# Minibinder variants against a Streptomyces ATP-binding cassette domain-containing protein

The target is an ATP-binding cassette domain-containing protein from Streptomyces.

Target sequence: MIDLRVRTGAVTVLLGGADSGAFRLLRVLGLLTPPDGGRVLLDGRDTSRLPRWELADIRRDRFGYVLPECGLLPRHSAGRNVLLPYDGRYGPADERAALVLERVGVPPCRASYRPDELSESERCRVVLARALVNGPSAVLVEEPTAGLPEAEGRRLLTLLGELADEGRAVVITARGHDVLAAAHEVHRLTAAGLRSITRRRVAG

Starting binder: MKVEKIFGYENLTIEDLLIIDNFFKIFKKQPEVAKKLEKAEKEGKLVKLELRRLEDGKFYLKIKLEDGEVFEQEKDIFKD

The two are predicted to dock like this:
Amino acid sequence: MIDLRVRTGAVTVLLGGADSGAFRLLRVLGLLTPPDGGRVLLDGRDTSRLPRWELADIRRDRFGYVLPECGLLPRHSAGRNVLLPYDGRYGPADERAALVLERVGVPPCRASYRPDELSESERCRVVLARALVNGPSAVLVEEPTAGLPEAEGRRLLTLLGELADEGRAVVITARGHDVLAAAHEVHRLTAAGLRSITRRRVAG
Amino acid sequence: MKVEKIFGYENLTIEDLLIIDNFFKIFKKQPEVAKKLEKAEKEGKLVKLELRRLEDGKFYLKIKLEDGEVFEQEKDIFKD
């Protein structure tokens, strides 16, 4: 049984490997997978009783996802990939895509590039731009530094810290200790400690 | 190229989910469609969800209900 509260304005690290349940916990927190038991609360509301339409609204409105299975569609430009979840709330799509690409350090002129025309670091940043496009209050990131050179990993962690400083909840899973320098809170998970979770409460 | 998916959380990629969630926004703007789909989902009467990526860059979503009723929508989700 896990009782976890996720704080806005902070980077929370879930430390553990795949056998610890940290990766599953992240997906449960993001409303991508139902919990095995217990419940996930959003603003005090039990999400396990919500219909799919309402869950879809919440995912689109409140969450950004940077997960390993989050690929870019190879036949679509970076800008079009960024816009997959976009619901028009910030105006014209091309302008919004350019803004979030710039925020993550991808020159907006590269919005027309396909994923195979981008570096690995740029592809990761395009995925992060996609996660930001609807202005989420929570960003969920699995192993953000895995597979990146040390300097690129540090720059990504700095960016994630900045996103948290802007008032977002940022939740990171990691196996290694390199992410701890960016963390405000750290939770170590093992297979014995995985049960259920109380989802973070958005502070008013 | 066309990609057929069997409806369910455990079988979706995150990209598919993001696209499908965006289509649900479109269907919610059509009150009669929204009512039928919400009722069918709560009653477990969705039979098949098919998401296709069209060659012109548009997406096509088809939802088939247990009674044979079909809802389908083609949309360029990038131009809304």
């Amino acid at each position: 049984m896990i009782d976890l509260r996720v704080r806005t304005g902070a980077v929370t690290v879930l430390l553990g490997g795949a056998d610890s349940g940290a990766f599953r916990l992240l997906r449960v927190l993001g409303l991508l997978t139902p919990p095995d038991g217990g419940r996930v609360l959003l603003d005090g509301r039990d999400t396990s009783r919500l219909p799919r339409w309402e869950l879809a609204d919440i995912r689109r409105d409140r969450f950004g996802y940077v997960l390993p299975e989050c690929g870019l569609l190879p036949r679509h430009s970076a800008g079009r990939n960024v816009l997959l979840p976009y619901d028009g709330r910030y105006g014209p799509a091309d302008e919004r895509a350019a803004l979030v690409l710039e925020r993550v350090g991808v020159p907006p002129c590269r919005a027309s590039y396909r994923p195979d025309e981008l570096s690995e670091s740029e592809r990761c940043r395009v995925v992060l731009a996609r996660a930001l496009v609807n202005g989420p209050s929570a960003v969920l990131v699995e192993e953000p530094t895995a597979g990146l050179p040390e300097a690129e990993g540090r720059r990504l962690l700095t960016l994630l810290g900045e996103l948290a400083d802007e008032g977002r909840a940022v939740v990171i899973t990691a196996r290694g200790h390199d992410v701890l320098a960016a963390a405000h809170e750290v939770h170590r998970l093992t297979a014995a400690g995985l049960r259920s979770i109380t989802r973070r409460r958005v502070a008013g | 190229m066309k990609v057929e998916k069997i409806f369910g959380y455990e079988n979706l990629t995150i990209e598919d989910l993001l696209i499908i969630d965006n289509f649900f926004k479109i269907f919610k703007k059509q009150p009669e469609v929204a009512k039928k789909l919400e009722k069918a989902e709560k009653e477990g009467k969705l039979v098949k969800l098919e998401l296709r990526r069209l060659e012109d860059g548009k997406f096509y979503l088809k939802i088939k209900l247990e009674d044979g009723e079909v809802f389908e929508q083609e949309k360029d989700i990038f131009k809304d």

All structures are computed, and every statement about binding rests on a prediction for the interface, not on a measurement.

## The rim and the patch around target Leu84

Y9W/L37V changes binder Tyr9, a loop residue lying against target Arg52, and Leu37, which rests on target Trp53 from helix 2. The predicted result is neutral, so the starting binder remains the parent sequence. Trp9 contacts target Leu32, Thr33 and Pro34 instead of Arg52, while Val37 still reaches Trp53. One set of rim contacts seems to have been traded for an equivalent one.

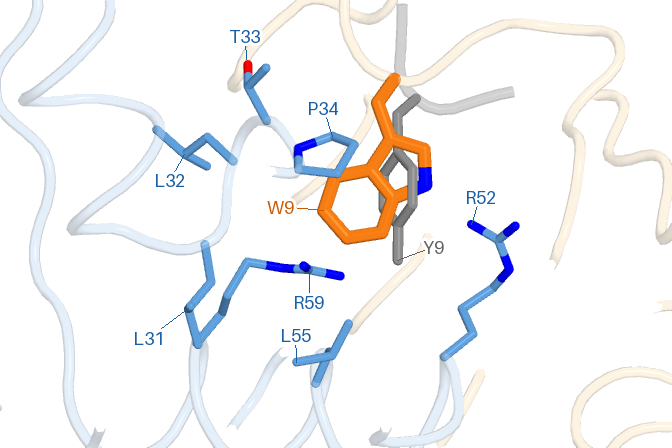
Y9W near target Leu32, Thr33, Pro34 and Arg52, with the old side chain gray, the new one orange and target residues blue. Here and below, any dashes link polar atoms that lie close in one sampled model; a bond that most other predictions lack is treated as absent in the text.

In F7Y/R53Q/I77V/F78R, binder Phe7 starts against target Arg52, and binder Arg53 grazes target Leu73. Binder Ile77 and Phe78 both cover target Leu84, with Phe78 also meeting His76, Arg80 and Leu83. Against the parent sequence, this variant is predicted to be a far poorer binder and is dropped. No reliable pose emerges. Arg78 may be the problem, since it would put a positive charge among the target's leucines and beside Arg80.

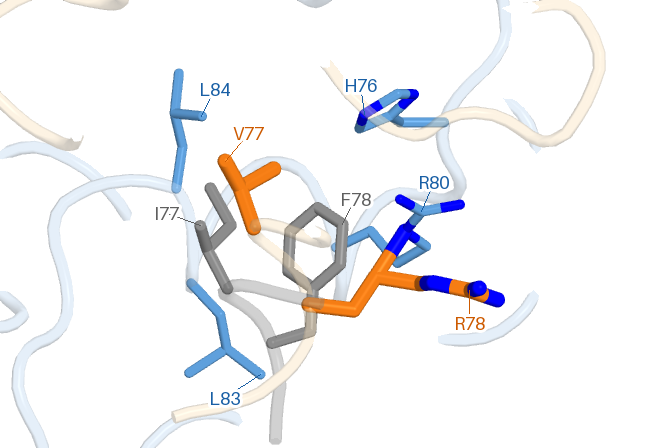
F78R and I77V with target His76, Arg80, Leu83 and Leu84.

## Helix 1 and the target's arginines

E15K/D21L/E38V/F59K alters two acids on binder helix 1. Glu15 forms a salt bridge with target Arg130 and hydrogen-bonds to the Gly71 backbone, while Asp21 pairs with target Arg59 and contacts Ala56 and Arg60. Binder Glu38 lies on target Trp53, and binder Phe59 on target Leu73 and His76. Together the changes give a predicted affinity that is severely compromised, and none is kept. The complex cannot be modelled with confidence. Removing three acids and adding two lysines probably suits this arginine-rich surface badly.

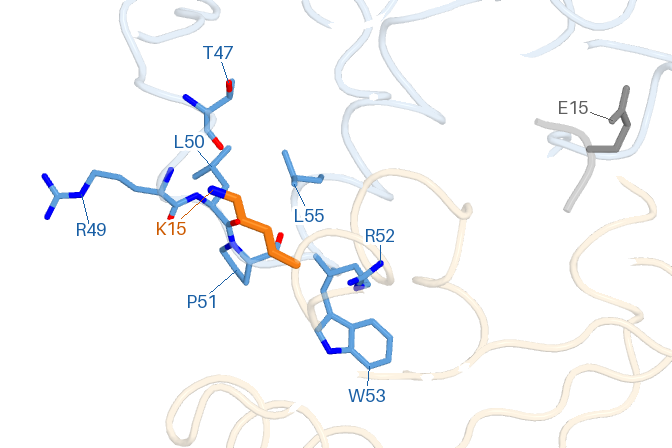
E15K, with the variant superposed on the parent sequence's pose, shown with target residues including Pro51, Arg52 and Trp53.

E15T/N22Q/A34M/I77L revisits binder Glu15, which also lies against target Cys70, Leu73 and Leu84. Binder Asn22 hydrogen-bonds to the backbone of target Leu84, Ile77 rests on that leucine, and Ala34 in helix 2 hardly reaches target Trp53. Built into the parent sequence, these changes tighten predicted binding greatly, and the variant becomes the new parent.

Thr15 retains hydrogen bonds to target Gly71 and Arg130, so a charge is apparently unnecessary here. The longer Gln22 keeps the Leu84 backbone bond and also reaches target Arg60 and Pro85. Met34 settles on target Trp53, whereas Leu77 only brushes Leu84. The added reach at binder positions 22 and 34 plausibly helps, although no change is tested alone.

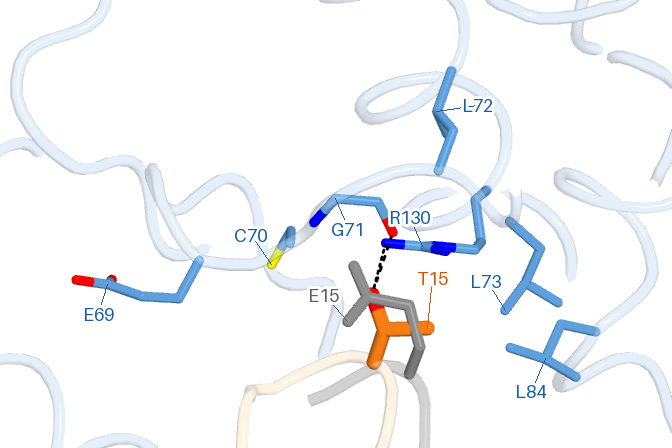
E15T beside target Glu69, Gly71, Leu73 and Arg130.

I14L/D21N makes two conservative changes in helix 1. Binder Ile14 sits among target Leu32, Leu67, Glu69 and Cys70, with a backbone hydrogen bond to Glu69, and binder Asp21 holds the salt bridge to target Arg59. This variant is predicted to bind far more weakly than the parent sequence, which stays in place. There is no dependable model of the complex. Asparagine preserves aspartate's size but loses its charge, and leucine branches differently from isoleucine, so either charge pairing or shape could be responsible.

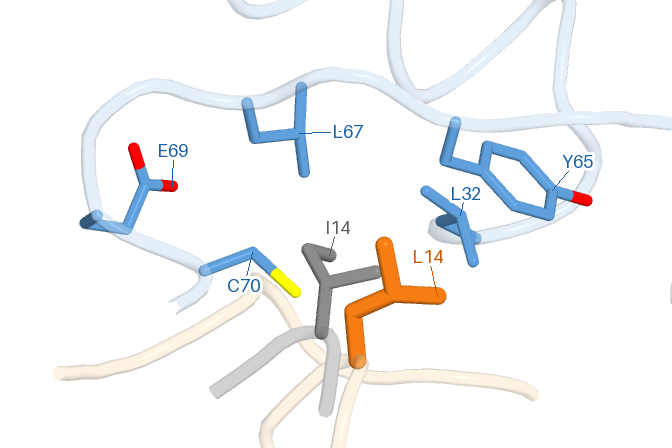
I14L among target Leu32, Tyr65, Leu67, Glu69 and Cys70.

## Around target Arg52 and Trp53

L12A/L46I/L49I replaces three binder leucines, two in loops and one in strand 2, none with a steady target contact. The prediction is an improvement, and all three changes are carried forward. Ile49 now touches target Arg52, while Ala12 and Ile46 make no lasting contact. Elsewhere, binder Leu37 meets target Trp53, Glu41 meets target Pro51, and Glu55 forms a backbone hydrogen bond with target Arg75. The gain may come partly from a small shift in how the binder sits.

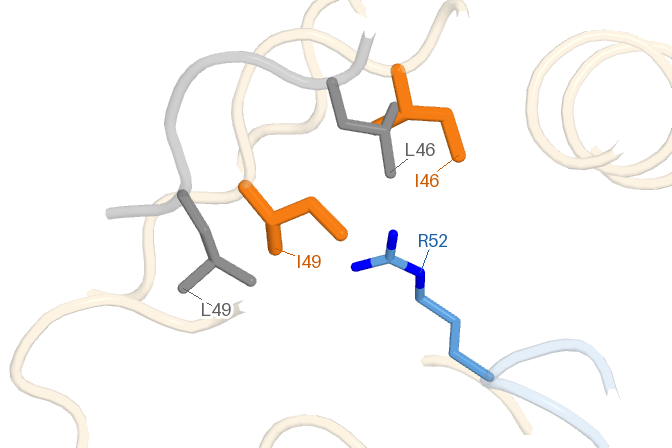
L49I and L46I, shown with target Arg52.

I6V/E38D shortens binder Ile6, a strand 1 residue skimming target Leu32, and Glu38, which lies on target Trp53. The pair is predicted to make a better binder than the parent sequence and is adopted. Val6 has no steady target contact, but Asp38 both rests on Trp53 and hydrogen-bonds to it. Binder Ile46 also reaches Trp53, while binder Phe7 loses contacts with target Pro34 and Leu55. The shorter acid may place its carboxylate better for the indole NH.

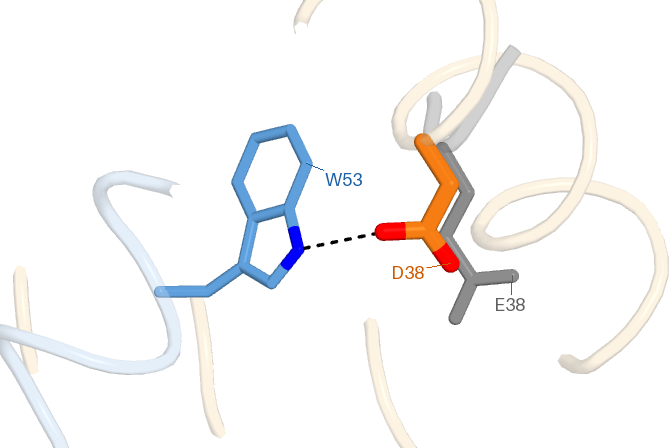
E38D next to target Trp53.

## The middle of helix 1 and the outer positions

L18E/D21R/Q22Y/E55Q centres on helix 1, where binder Leu18 contacts target Tyr65 and Asp21 pairs with target Arg59. Binder Gln22 hydrogen-bonds to target Arg60 and the backbone of Leu84 and Tyr86, and binder Glu55 lightly touches target Arg75. With these changes, predicted affinity falls steeply, and the parent sequence is retained. No trustworthy pose is found. Arg21 would face the target's arginines with a like charge, and Glu18 would make a hydrophobic contact polar, so there are several possible causes.

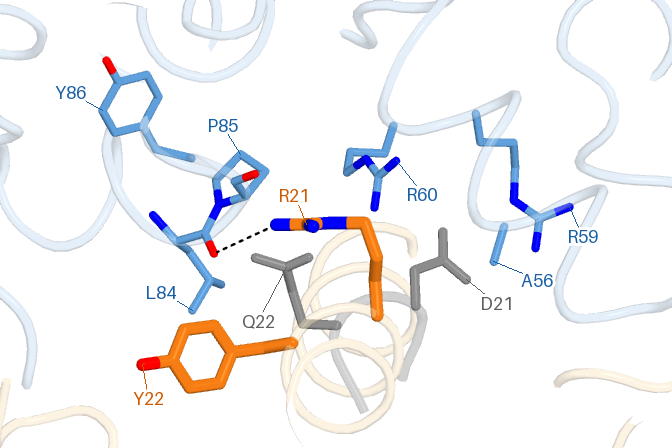
D21R and Q22Y with target Arg59, Arg60, Leu84 and Tyr86.

K5E/R52A changes the binder's Lys5 and Arg52, strand residues with no regular target contact. The changes preserve predicted binding and are not taken up. Neither new side chain engages the target, though binder Phe24 gains a contact with target Ala56. Making the binder more negative away from the interface appears to achieve little.

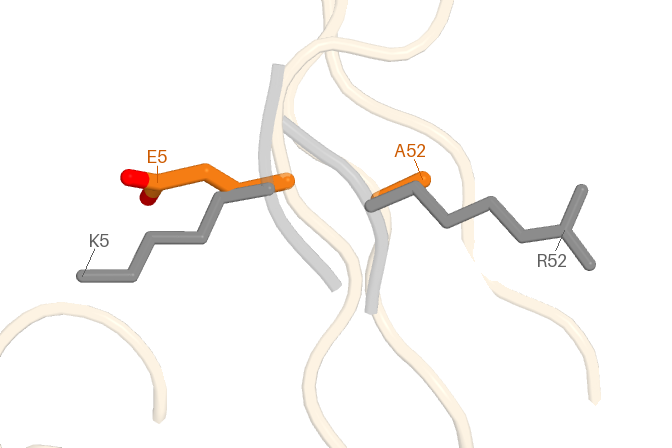
K5E and R52A, with no target residue near enough to draw.

Q30R/V47K involves binder Gln30 in a loop and Val47 in strand 2, both also without steady target contacts. This variant is expected to bind about as strongly as the parent sequence, which is kept. Arg30 and Lys47 stay clear of the target, which probably explains why the added positive charge is tolerated.

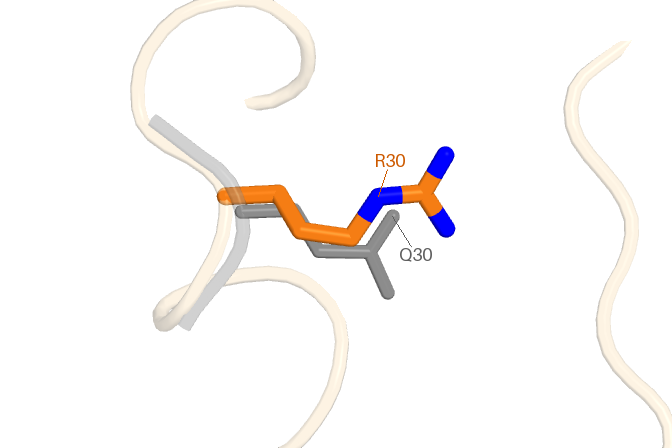
Q30R, with no target residue within drawing range.

## The contacts with target Trp53, Arg59 and Leu84

D38E/F78Q changes binder Asp38, hydrogen-bonded to target Trp53, and Phe78, which lies across target His76, Arg80 and Leu84. The prediction is a setback, and neither change is kept. Glu38 still touches Trp53 but loses the hydrogen bond. Gln78 forms hydrogen bonds with His76 and Arg80 but leaves Leu84. These new polar contacts apparently fail to make up for the lost aromatic packing, the lost bond to Trp53, or both.

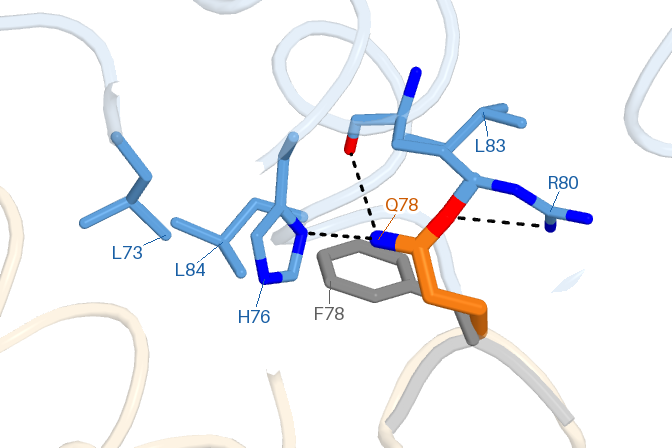
F78Q with target His76, Arg80 and Leu84.

D21Y/E41W/R53Q/F59Y alters binder Asp21 and Glu41, which form salt bridges with target Arg59 and Arg52 respectively. Binder Arg53 and Phe59 both rest on target Leu73. Compared with the parent sequence, the variant is predicted to be a much poorer binder and is set aside. Tyr21 lies against target Arg60 and hydrogen-bonds to it, and Trp41 lies on target Arg52, but both salt bridges are gone. Gln53 moves to target Arg75, Tyr59 only grazes target Leu73 and His76, and binder Thr15 loses its bond to target Arg130. Aromatic contact with these arginines seems a poor substitute for charge pairing.

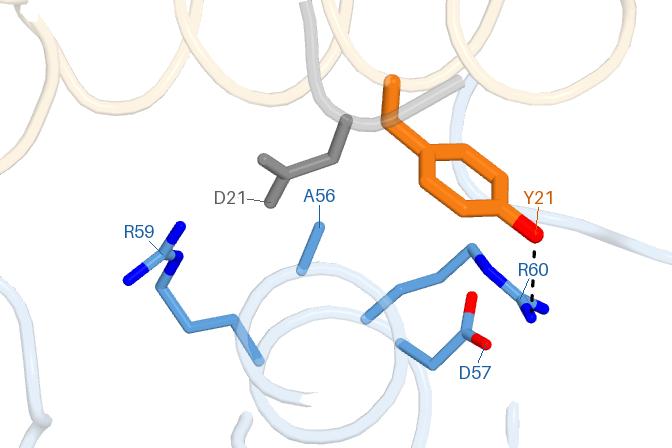
D21Y near target Ala56, Asp57, Arg59 and Arg60.

T13S/Q22N/D38E changes binder Thr13, at the edge of target Glu69, along with Gln22, which links target Arg60 to the Leu84–Tyr86 loop, and Asp38 on target Trp53. The resulting affinity is predicted to be lower, so the parent sequence stands. Ser13 behaves much like threonine. Asn22 keeps only the bond to the Leu84 backbone, and Glu38 again lacks the hydrogen bond to Trp53. Both reversions undo contacts gained earlier, suggesting that side-chain length matters at one or both sites.

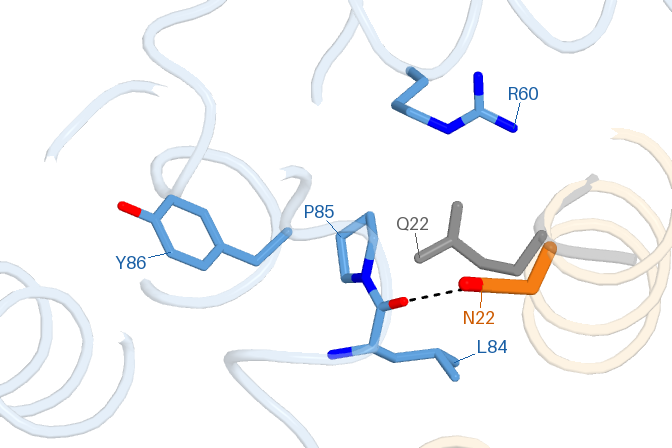
Q22N with target Arg60, Leu84, Pro85 and Tyr86.

D21Y/M34F/I49V/F59L combines a change at binder Asp21, the partner of target Arg59, with three hydrophobic swaps. Binder Met34 contacts target Trp53, Ile49 brushes target Arg52, and Phe59 contacts target Leu73. The set sharply loosens predicted binding and is not retained. The pose is too uncertain to interpret, but loss of the Asp21 charge is again a candidate.

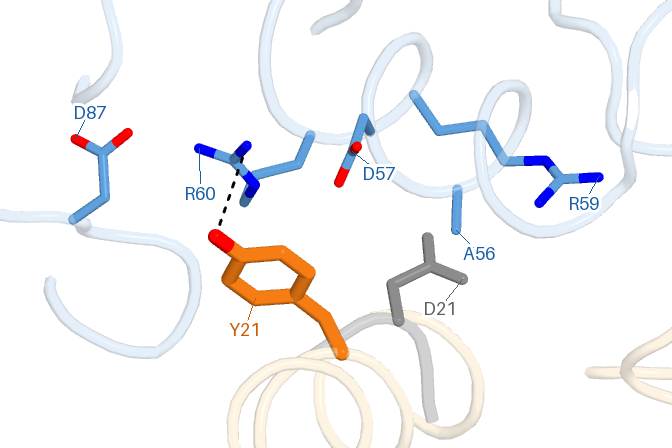
D21Y shown with target Ala56, Arg59, Arg60 and Asp87.

In T15E/D21L/E41A/F78D, binder Thr15 begins hydrogen-bonded to target Gly71 and Arg130. Binder Asp21 and Glu41 pair with target Arg59 and Arg52, and binder Phe78 covers target His76, Arg80 and Leu84. This variant is predicted to bind much more weakly than the parent sequence and is discarded. It has no credible pose. Glu15 fits in the starting binder, so likelier causes are removing both salt bridges and putting a charge beside target Leu84.

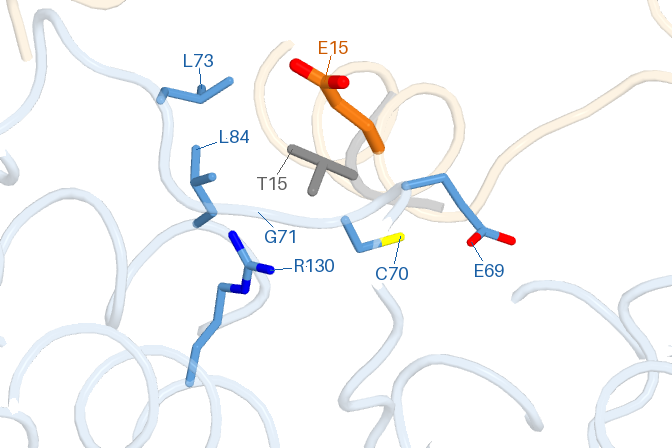
T15E near target Gly71, Leu73, Leu84 and Arg130.

I14L/D21L changes binder Ile14, nestled against target Leu32, Tyr65, Leu67, Glu69 and Cys70, and Asp21, paired with target Arg59. The predicted result is a large setback, and the parent sequence is unchanged. No convincing complex is obtained. Every variant that replaces Asp21 fares much worse, whether with leucine, asparagine, arginine or tyrosine, which points to a need for the acid. However, Asp21 is never changed alone, and I14L may carry its own cost.

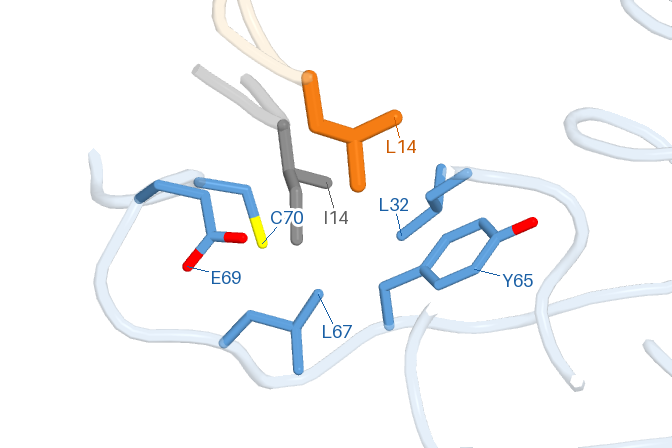
I14L with target Leu32, Tyr65, Leu67, Glu69 and Cys70.

## What the target wants from a binder

The best design carries I6V/L12A/E15T/N22Q/A34M/E38D/L46I/L49I/I77L. It is predicted to bind far better than the starting binder, with a confidently modelled interface.

Final binder: MKVEKVFGYENATITDLLIIDQFFKIFKKQPEVMKKLDKAEKEGKIVKIELRRLEDGKFYLKIKLEDGEVFEQEKDLFKD

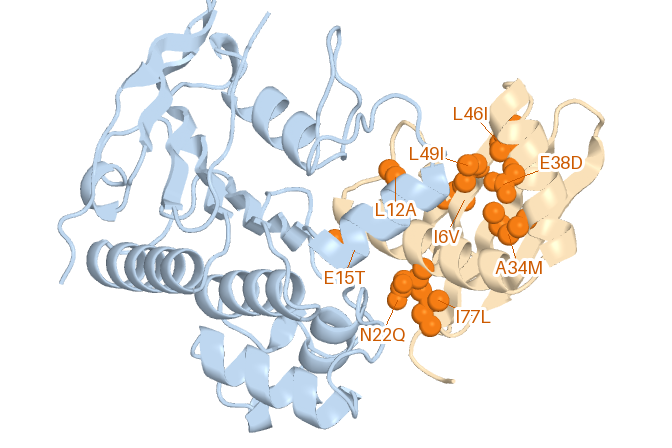
The whole final complex, with the target pale blue, the binder pale orange and the side chains that differ from the start as orange spheres.

The predictions favor a binder whose helix 1 combines hydrophobic packing with well-placed polar groups. Binder Ile14, Leu17, Leu18 and Ile19 cover target Leu32, Tyr65, Leu67, Leu73 and Leu84. The most consistent preference is for aspartate at binder position 21, facing target Arg59. Threonine suits position 15, beside target Gly71 and Arg130, and glutamine at 22 is long enough to link target Arg60 with the Leu84–Tyr86 loop.

On one flank, the models surround target Trp53 with binder Phe24, Met34, Leu37 and Ile46, and favor aspartate over glutamate at 38 for hydrogen bonding. Binder Glu41 supplies an acid for target Arg52. On the other flank, they favor retaining binder Phe59 on target Leu73 and Phe78 against target His76, Arg80 and Leu84.

The predictions argue against removing the acids that pair with target arginines, placing positive charges opposite those arginines, or making binder position 78 polar. Charge changes at binder positions 5, 30, 47 and 52 make little predicted difference. Because all changes come in groups, each single-position preference remains an inference.